# Mutations in a nanobody directed at an Actinomycetospora DUF222 protein

The binder covers a largely helical surface, with adjoining loops, near the C-terminal end of the target sequence. The target is a DUF222 domain-containing protein from Actinomycetospora, possibly a single domain of it, and the binder is a 122-residue nanobody. Every structure and binding effect described here is predicted by computation rather than measured.

Target sequence: MGGLEAVDPAGLVGVEVIDYVRECHRARNRDTARFLTGLHEAGRTEAGRRQRRSVLDEFSGDEAAAALGWSRAMAARWLDLADDLLGRLPQVHAAMRGGDLDESKARVFSDWTRDLADDHAHQVC

Starting binder: QVQLAESGGGLVQAGGSLRLSCAASGRDFEILIMGWFRQAPGKERDFVAGILWDVGTTYYADSVKGRFTITRDNYKNTLYLQMDSLKPEDTAVYYCKGTVLDLITGIVYDVWGQGTLVTVSS

The two are predicted to dock like this:
């Protein structure tokens, strides 16, 4: 039962309004985690068959872009994030699913752990 | 401008323990992520462990899982790395890294410490 739907924020006072906003933010984070799971599944499914691939396919990005009205670049960024979180960073995805972490922070952490050679080559300058 | 200062490195025998600290200082910043990297002589800098600052979620390189523990103190803006069961292969300069938000400009940027040497002898 969604408590947020039963609450009119105009009837809240003081810290109750801040708590309402905080809970809305957590709900957005949970929805984003579900969205990423869906993107991951869509990116691994081809031609309507339930066959999983071991890695993301660039044609899957074109399919996601077409379905969502996104540019290829945006679709690729989101599919890459979905693959990272559902594959090698499940604890980060779990934090999002719990409402505790937003997409921006998850993306920063994904970038941190994805490629040490790129961090090193970019060097501190 | 945020600065990171590592401490706690030194010489220890294999099987021993060390605790590294990394203090973040500056004005008008928010820590998003902090973590540890290490660089052995002649090698590239490798990820060791990271922590998402506000939620406390951690991630470890496979080579240190079960032996190293990353923690933080929100009040002191200080990151820790407890290193147990140390091996000669852990010998490296250990660097603290942070990704921070500048609260004045809204810019997210990375910052590195100067490093602290850990030597594990047989």
């Amino acid at each position: 039962m969604g408590g947020l739907e039963a609450v009119d924020p105009a009837g809240l006072v003081g810290v109750e309004v801040i708590d309402y906003v905080r809970e809305c933010h957590r709900a957005r984070n949970r929805d984003t985690a579900r969205f990423l799971t869906g993107l991951h599944e869509a990116g691994r499914t081809e031609a309507g068959r339930r066959q999983r691939r071991s890695v993301l396919d660039e044609f899957s990005g074109d399919e996601a872009a077409a379905a969502l009205g996104w540019s290829r670049a945006m679709a690729a960024r989101w599919l890459d994030l979905a693959d990272d979180l559902l594959g090698r960073l499940p604890q980060v995805h779990a934090a999002m699913r719990g409402g505790d972490l937003d997409e921006s922070k998850a993306r920063v952490f994904s970038d941190w752990t994805r490629d040490l050679a790129d961090d090193h080559a970019h060097q501190v300058c | 401008q945020v600065q990171l200062a590592e401490s706690g490195g030194g010489l220890v025998q294999a099987g021993g323990s060390l605790r590294l600290s990394c203090a973040a200082s500056g004005r008008d910043f928010e820590i998003l992520i902090m973590g540890w990297f290490r660089q052995a002589p002649g090698k590239e800098r490798d990820f060791v462990a990271g922590i998402l600052w506000d939620v406390g979620t951690t991630y470890y390189a496979d080579s240190v899982k079960g032996r190293f523990t990353i923690t933080r103190d929100n009040y002191k803006n200080t990151l820790y790395l407890q290193m147990d069961s140390l091996k000669p292969e852990d010998t490296a300069v250990y660097y603290c890294k942070g990704t921070v938000l500048d609260l004045i400009t809204g810019i997210v940027y990375d910052v590195w410490g100067q490093g602290t040497l850990v030597t594990v002898s047989s």

Numbering runs sequentially along each chain, without an antibody scheme. At the start, the binder's three variable loops (CDR1, CDR2 and CDR3) and part of its framework gather around target Val108, Phe109 and Trp112, with target Lys105 nearby. All mutations are in the binder. Each step is made on, and compared with, the current lead, initially the starting binder.

Step 1. When p.Gly35Lys and p.Thr58Ser are applied, predicted contact with the target weakens. Gly35 in CDR1 originally grazes target Trp112, and Thr58 in CDR2 grazes target Gln91. The variant has no reliable pose. A long, charged lysine may not fit where glycine sits, but the two effects cannot be separated. Neither mutation is kept.

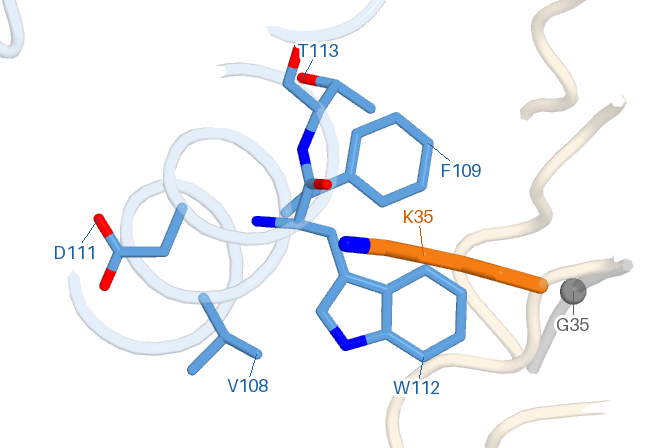
Binder p.Gly35Lys, overlaid on the earlier pose near target Phe109, Asp111 and Trp112, with the old side chain gray, the new one orange and target residues blue. In every panel, a dashed line is a polar contact in that particular model; a bond that most other predictions lack is treated as absent in the text.

Step 2. The mutation p.Ile51Leu in CDR2 has a neutral influence on predicted binding. Both side chains only skim target Phe109, so exchanging these similar hydrophobic residues probably offers the target nothing new. Ile51 stays.

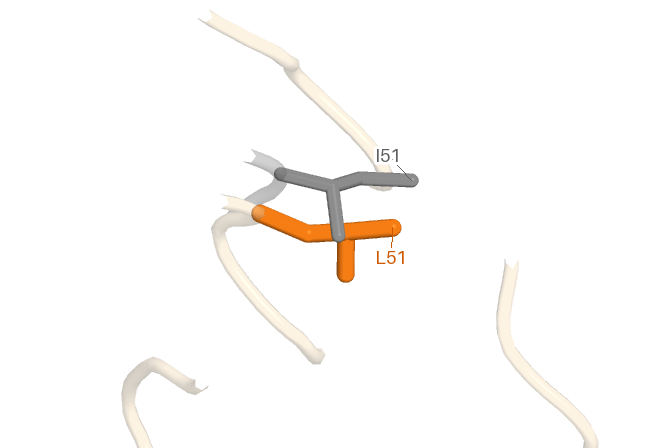
Binder p.Ile51Leu, with no target residue close enough to be drawn.

Step 3. With p.Gly50Gln, the binder is predicted to underperform the current lead. Gly50 in CDR2 lies just within reach of target Phe109, and the glutamine variant cannot be placed with confidence. A polar amide may be a poor match for this aromatic neighborhood. The mutation is dropped.

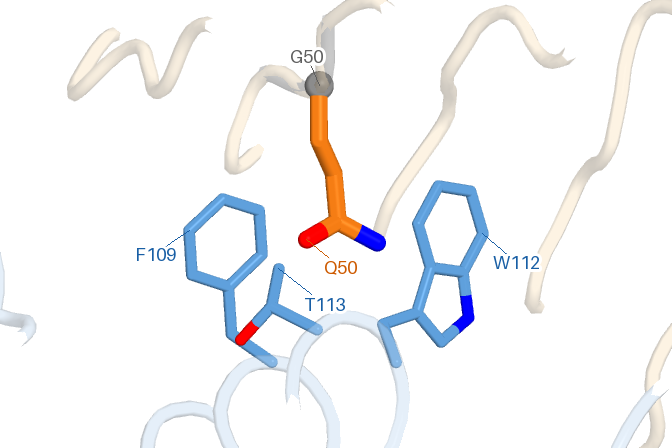
Binder p.Gly50Gln, overlaid on the earlier pose beside target Phe109, Trp112 and Thr113.

Step 4. The effect of p.Leu32Gln and p.Met34Trp is to leave predicted binding about as it was. In CDR1, position 32 brushes target Lys105 and position 34 brushes target Trp112, both before and after. Neither the added polarity nor the added bulk creates a firm contact, and the current lead stands.

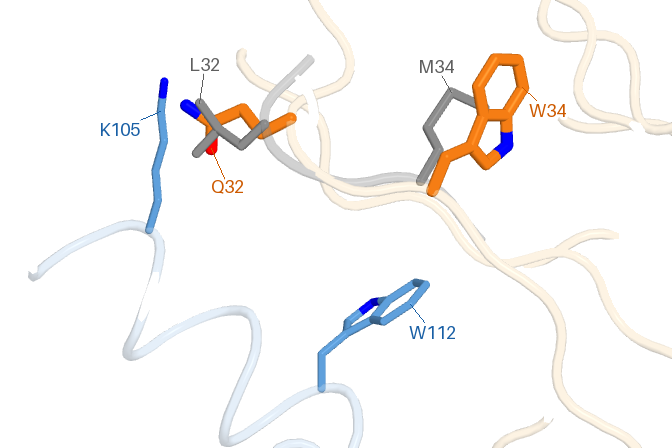
Binder p.Leu32Gln and p.Met34Trp with target Lys105 and Trp112.

Step 5. Binding after p.Ile51Trp, p.Lys97Val and p.Thr99Trp is predicted to remain comparable. Position 51 stays marginal to target Phe109. In CDR3, Val97 rests against target Trp112 as the lysine does. Trp99 keeps the threonine's packing with target Val108 and Trp112 and extends to Ser104 and Lys105, but loses the hydrogen bond to Trp112. Binder Ile33 also gains target Lys105, and binder Phe47 gains target Trp112. The wider contact may merely offset the lost bond. The set is not retained.

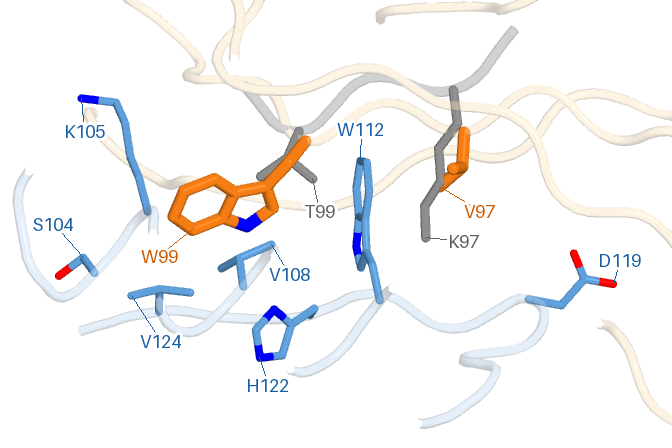
Binder p.Thr99Trp and p.Lys97Val with target Ser104, Lys105, Val108 and Trp112.

Step 6. For p.Met34Asp, p.Leu52Ile and p.Thr99Asn, predicted binding moves in no clear direction. The result is doubtful because the variant lacks a dependable pose. It is unknown whether Ile52 preserves the packing of Leu52 against target Leu101 and Phe109, or whether Asn99 keeps the hydrogen bond to target Trp112. The current lead is unchanged.

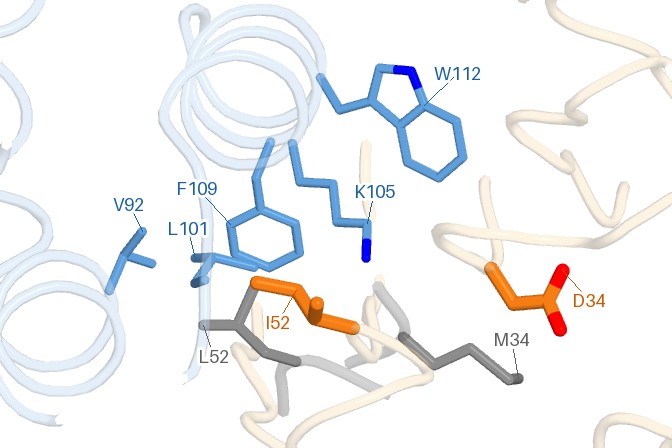
Binder p.Leu52Ile and p.Met34Asp with target Val92, Leu101, Phe109 and Trp112.

Step 7. When p.Gly50Phe and p.Ile51Trp are applied, contact with the target is expected to weaken. Both original residues are marginal to target Phe109, and no reliable pose emerges for the variant. Since Trp51 is tolerated in step 5, suspicion falls on Phe50, whose rigid ring may crowd the interface, although it is not tested alone. Both are discarded.

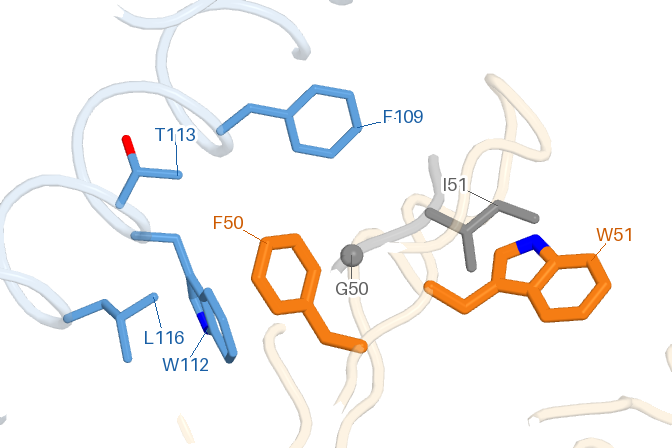
Binder p.Gly50Phe and p.Ile51Trp with target Phe109, Trp112, Thr113 and Leu116.

Step 8. Introducing p.Gly50Met and p.Asp54Ser into CDR2 favors predicted binding. Where glycine only approaches target Phe109, Met50 nestles against Phe109, Trp112 and Thr113. Ser54 gives up the aspartate's salt bridge to target Lys105 but stays in contact with it. Methionine is less polar than glutamine and more flexible than phenylalanine, which may let it fill this space, though the credit belongs to the pair. The variant becomes the current lead.

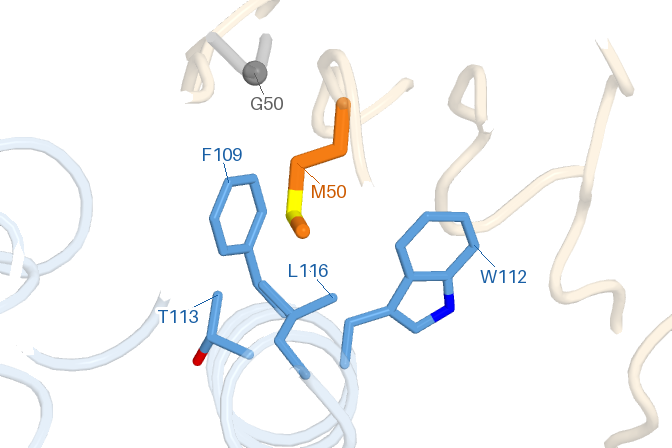
Binder p.Gly50Met with target Phe109, Trp112, Thr113 and Leu116.

Step 9. With p.Ile33Val, the binder is predicted to outperform the current lead by a wide margin. This CDR1 position lies against target Val108, Phe109 and Trp112 with either side chain, and neighboring binder Leu32 now settles against target Lys105. Removing a methyl group may let the loop seat more closely, but the contacts do not fully explain so large a gain. Val33 is carried forward.

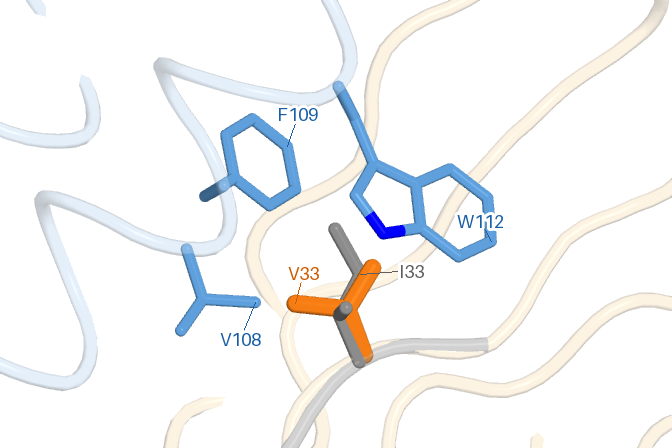
Binder p.Ile33Val with target Val108, Phe109 and Trp112.

Step 10. The effect of p.Lys97Thr, p.Gly98Pro and p.Thr99Asp is to reduce predicted binding sharply. In the current lead this CDR3 stretch runs along target Trp112, with Lys97 lying against it and Thr99 hydrogen bonding to it. The variant has no trustworthy pose. Proline may distort the backbone, and aspartate brings a charge toward a hydrophobic patch. None is kept.

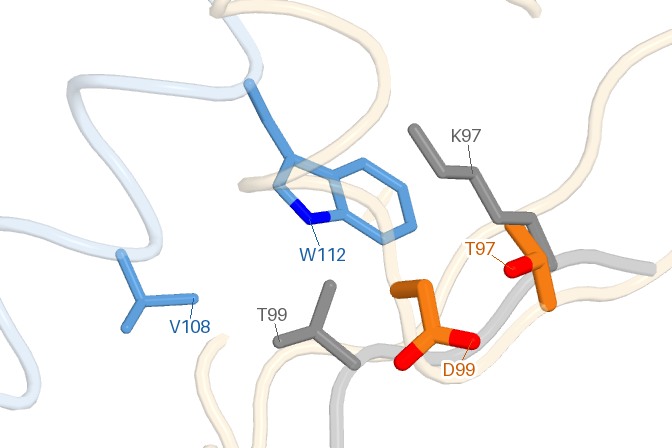
Binder p.Thr99Asp and p.Lys97Thr, overlaid on the earlier pose beside target Val108 and Trp112.

Step 11. Binding after p.Met50Gly and p.Ser54Glu is predicted to deteriorate. Glycine gives up the methionine's packing with target Phe109, Trp112 and Thr113, leaving only a glancing contact with Phe109. Glu54 hardly reaches target Lys105 and forms no salt bridge. Binder Leu32 also loses target Val108, and binder Phe37 loses target Leu116. This supports a space-filling role for Met50, again without isolating it. Met50 and Ser54 remain.

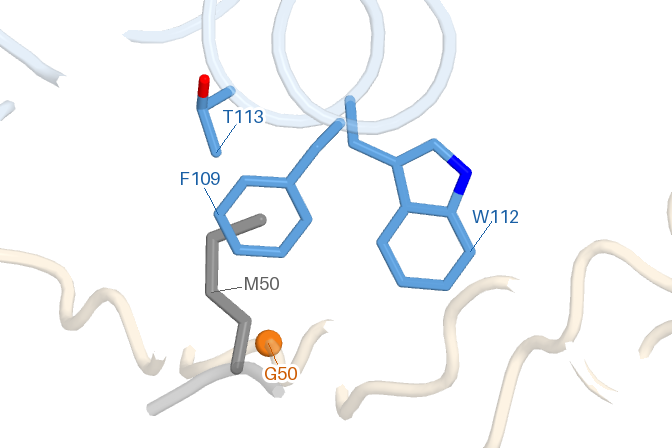
Binder p.Met50Gly with target Phe109, Trp112 and Thr113.

Step 12. For p.Tyr59Leu, the direction of predicted binding is steeply downward. Tyr59 in CDR2 spans target Leu89, Phe109 and Thr113, whereas Leu59 meets Gln91, Val92 and Phe109 in a shifted pose. Binder Phe47 gains target Thr113 and binder Thr57 gains target Phe109. However, binder Leu32 loses target Lys105 and Val108, and binder Val33 loses target Phe109. In this background, the smaller side chain appears to let the binder slide at the expense of CDR1. The current lead keeps Tyr59.

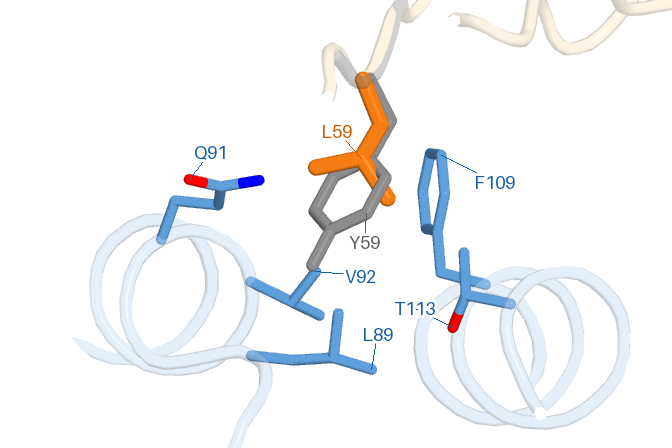
Binder p.Tyr59Leu, with the old binder overlaid on the new pose near target Leu89, Gln91, Val92, Phe109 and Thr113.

Step 13. When p.Gly35Asn, p.Leu52Tyr and p.Thr58Ile are applied, predicted contact with the target weakens greatly. Leu52 in the current lead sits among target Leu101, Lys105 and Phe109, while Gly35 and Thr58 make only light contact. The variant's placement is uncertain. Tyrosine may be too large for the leucine's niche, or asparagine for the glycine's. All are dropped.

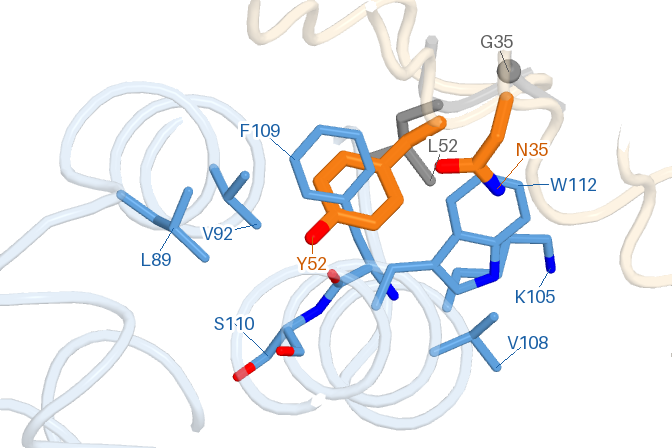
Binder p.Leu52Tyr and p.Gly35Asn, overlaid on the earlier pose near target Val92, Lys105, Phe109 and Trp112.

Step 14. The combination p.Leu32Asp, p.Val33Phe and p.Tyr59Trp strongly disfavors predicted binding. Asp32 trades packing with target Lys105 and Val108 for a salt bridge to Lys105. Phe33 keeps the valine's partners and adds that lysine, while Trp59 retains only target Phe109. The pose shifts, separating binder Phe37 from target Leu116, Met50 from target Thr113, and Leu52 from target Leu101. The larger rings may pry the surfaces apart, and the salt bridge evidently does not compensate. The current lead stands.

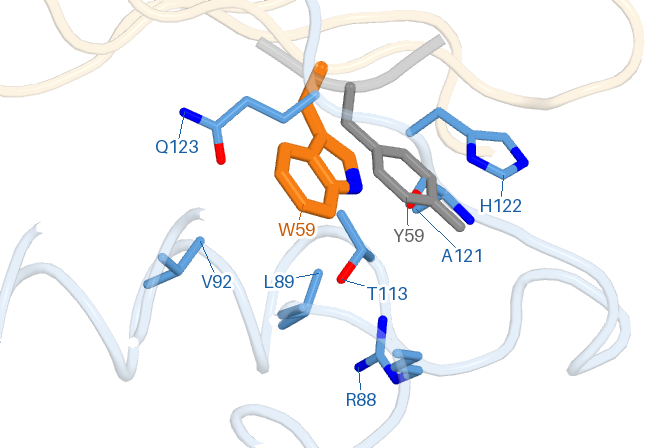
Binder p.Tyr59Trp with target Arg88, Leu89, Val92 and Thr113.

Step 15. With p.Leu52Val, p.Thr58Gln and p.Gly98Val, the binder is predicted to fall far below the current lead. No dependable pose is found. Valine may be too short to reproduce the leucine's contacts with target Leu101 and Phe109, and a branched residue may not fit at position 98, where glycine skims target Trp112. The set is discarded.

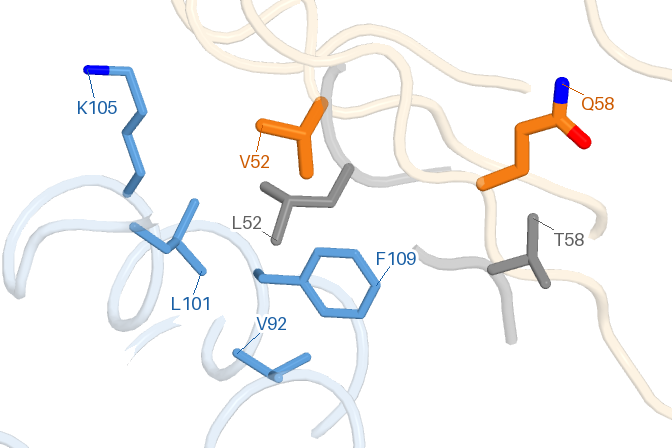
Binder p.Leu52Val and p.Thr58Gln with target Val92, Leu101, Lys105 and Phe109.

Step 16. The effect of p.Gly35His, p.Thr58Ile and p.Gly98Arg is a large reduction in predicted binding. Both glycines lie at the fringe of target Trp112, and Thr58 grazes target Gln91 and Phe109. The variant again has no reliable pose. Light contact need not mean spare room, since glycine may be needed for space or backbone shape. The original residues stay.

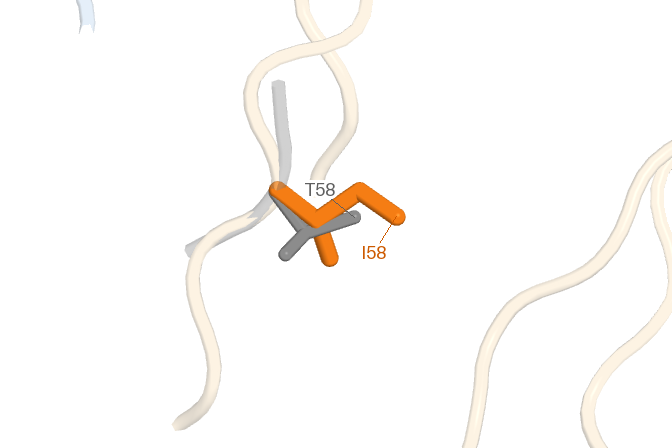
Binder p.Thr58Ile, overlaid on the earlier pose, with no target residue close enough to be drawn.

Step 17. Binding after p.Val33Tyr and p.Ser54Ala is predicted to deteriorate markedly. In the current lead, Val33 fits against target Val108, Phe109 and Trp112, and Ser54 adjoins target Lys105. The variant cannot be placed reliably. Together with steps 9 and 14, this suggests that position 33 has little room, although the lost serine hydroxyl may contribute. Neither mutation is kept.

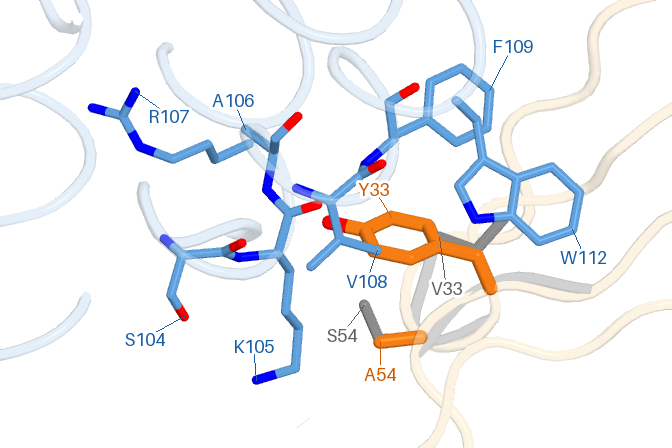
Binder p.Val33Tyr and p.Ser54Ala, overlaid on the earlier pose near target Lys105, Val108, Phe109 and Trp112.

Step 18. For p.Thr57Ile, p.Tyr59Leu and p.Leu103Asp, the direction of predicted binding is upward. Thr57 meets only target Gln91, whereas Ile57 also reaches the hydrophobic Val92 and Phe109. Leu59 keeps target Phe109 and gives up Leu89 and Thr113. Position 103 in CDR3 has no stable target contact in either form. Because Leu59 alone is strongly unfavorable in step 12, its companions must account for the difference. Ile57 plausibly anchors this edge of the interface, but an indirect effect of Asp103 cannot be excluded. All three are carried forward.

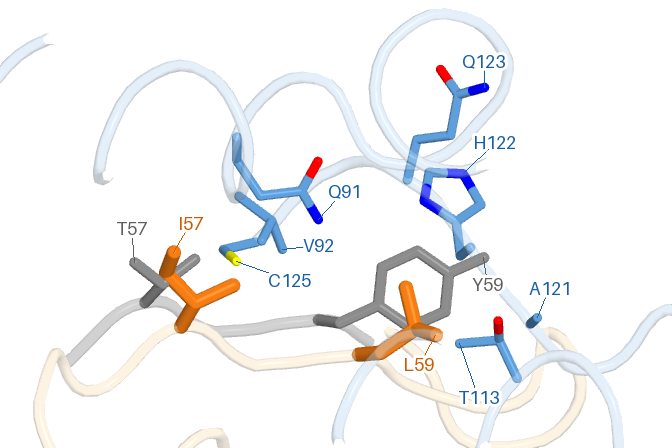
Binder p.Tyr59Leu and p.Thr57Ile with target Gln91, Val92 and Thr113.

The best design overall is that of step 18, carrying p.Ile33Val, p.Gly50Met, p.Asp54Ser, p.Thr57Ile, p.Tyr59Leu and p.Leu103Asp. It is predicted to bind far better than the starting binder, and its interface is modelled with confidence.

Final binder: QVQLAESGGGLVQAGGSLRLSCAASGRDFEILVMGWFRQAPGKERDFVAMILWSVGITLYADSVKGRFTITRDNYKNTLYLQMDSLKPEDTAVYYCKGTVLDDITGIVYDVWGQGTLVTVSS

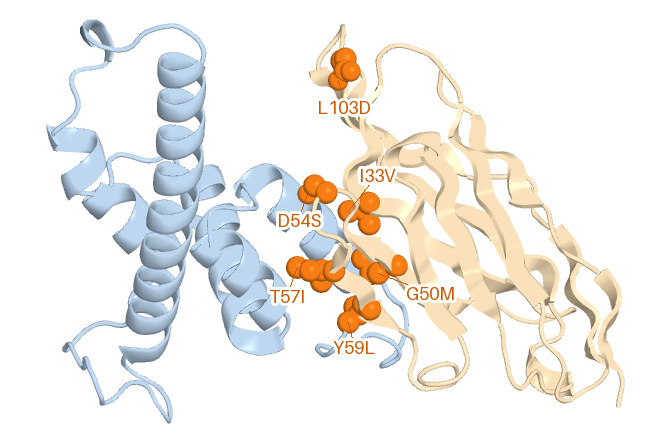
The whole final complex, with the target pale blue, the binder pale orange and side chains that differ from the start as orange spheres.

For this target, the predictions favor closely fitted, mostly nonpolar side chains around target Val108, Phe109 and Trp112. The binder supplies a small branched valine at 33, a flexible methionine at 50, and a leucine at 52 that also covers target Val92 and Leu101. At 59, leucine is favored only in the company of Ile57 and Asp103, and tyrosine is otherwise preferred. Binder Lys97 and Thr99 flank target Trp112, with Thr99 providing a hydrogen bond, although valine and tryptophan are tolerated there together. At the margins, framework Phe37 and Phe47 cover target Leu116, and binder Val55 meets target Asp100 and Leu101. Target Lys105 pairs with binder Glu30 and lies against binder Leu32 and Ser54, so an acid at 32 or 54 appears unnecessary.

The predictions argue against aromatic rings at binder position 33, and against glutamine or phenylalanine at 50. They also favor leaving Gly35, Thr58 and Gly98 alone, with the caveat that these positions are only ever changed alongside others.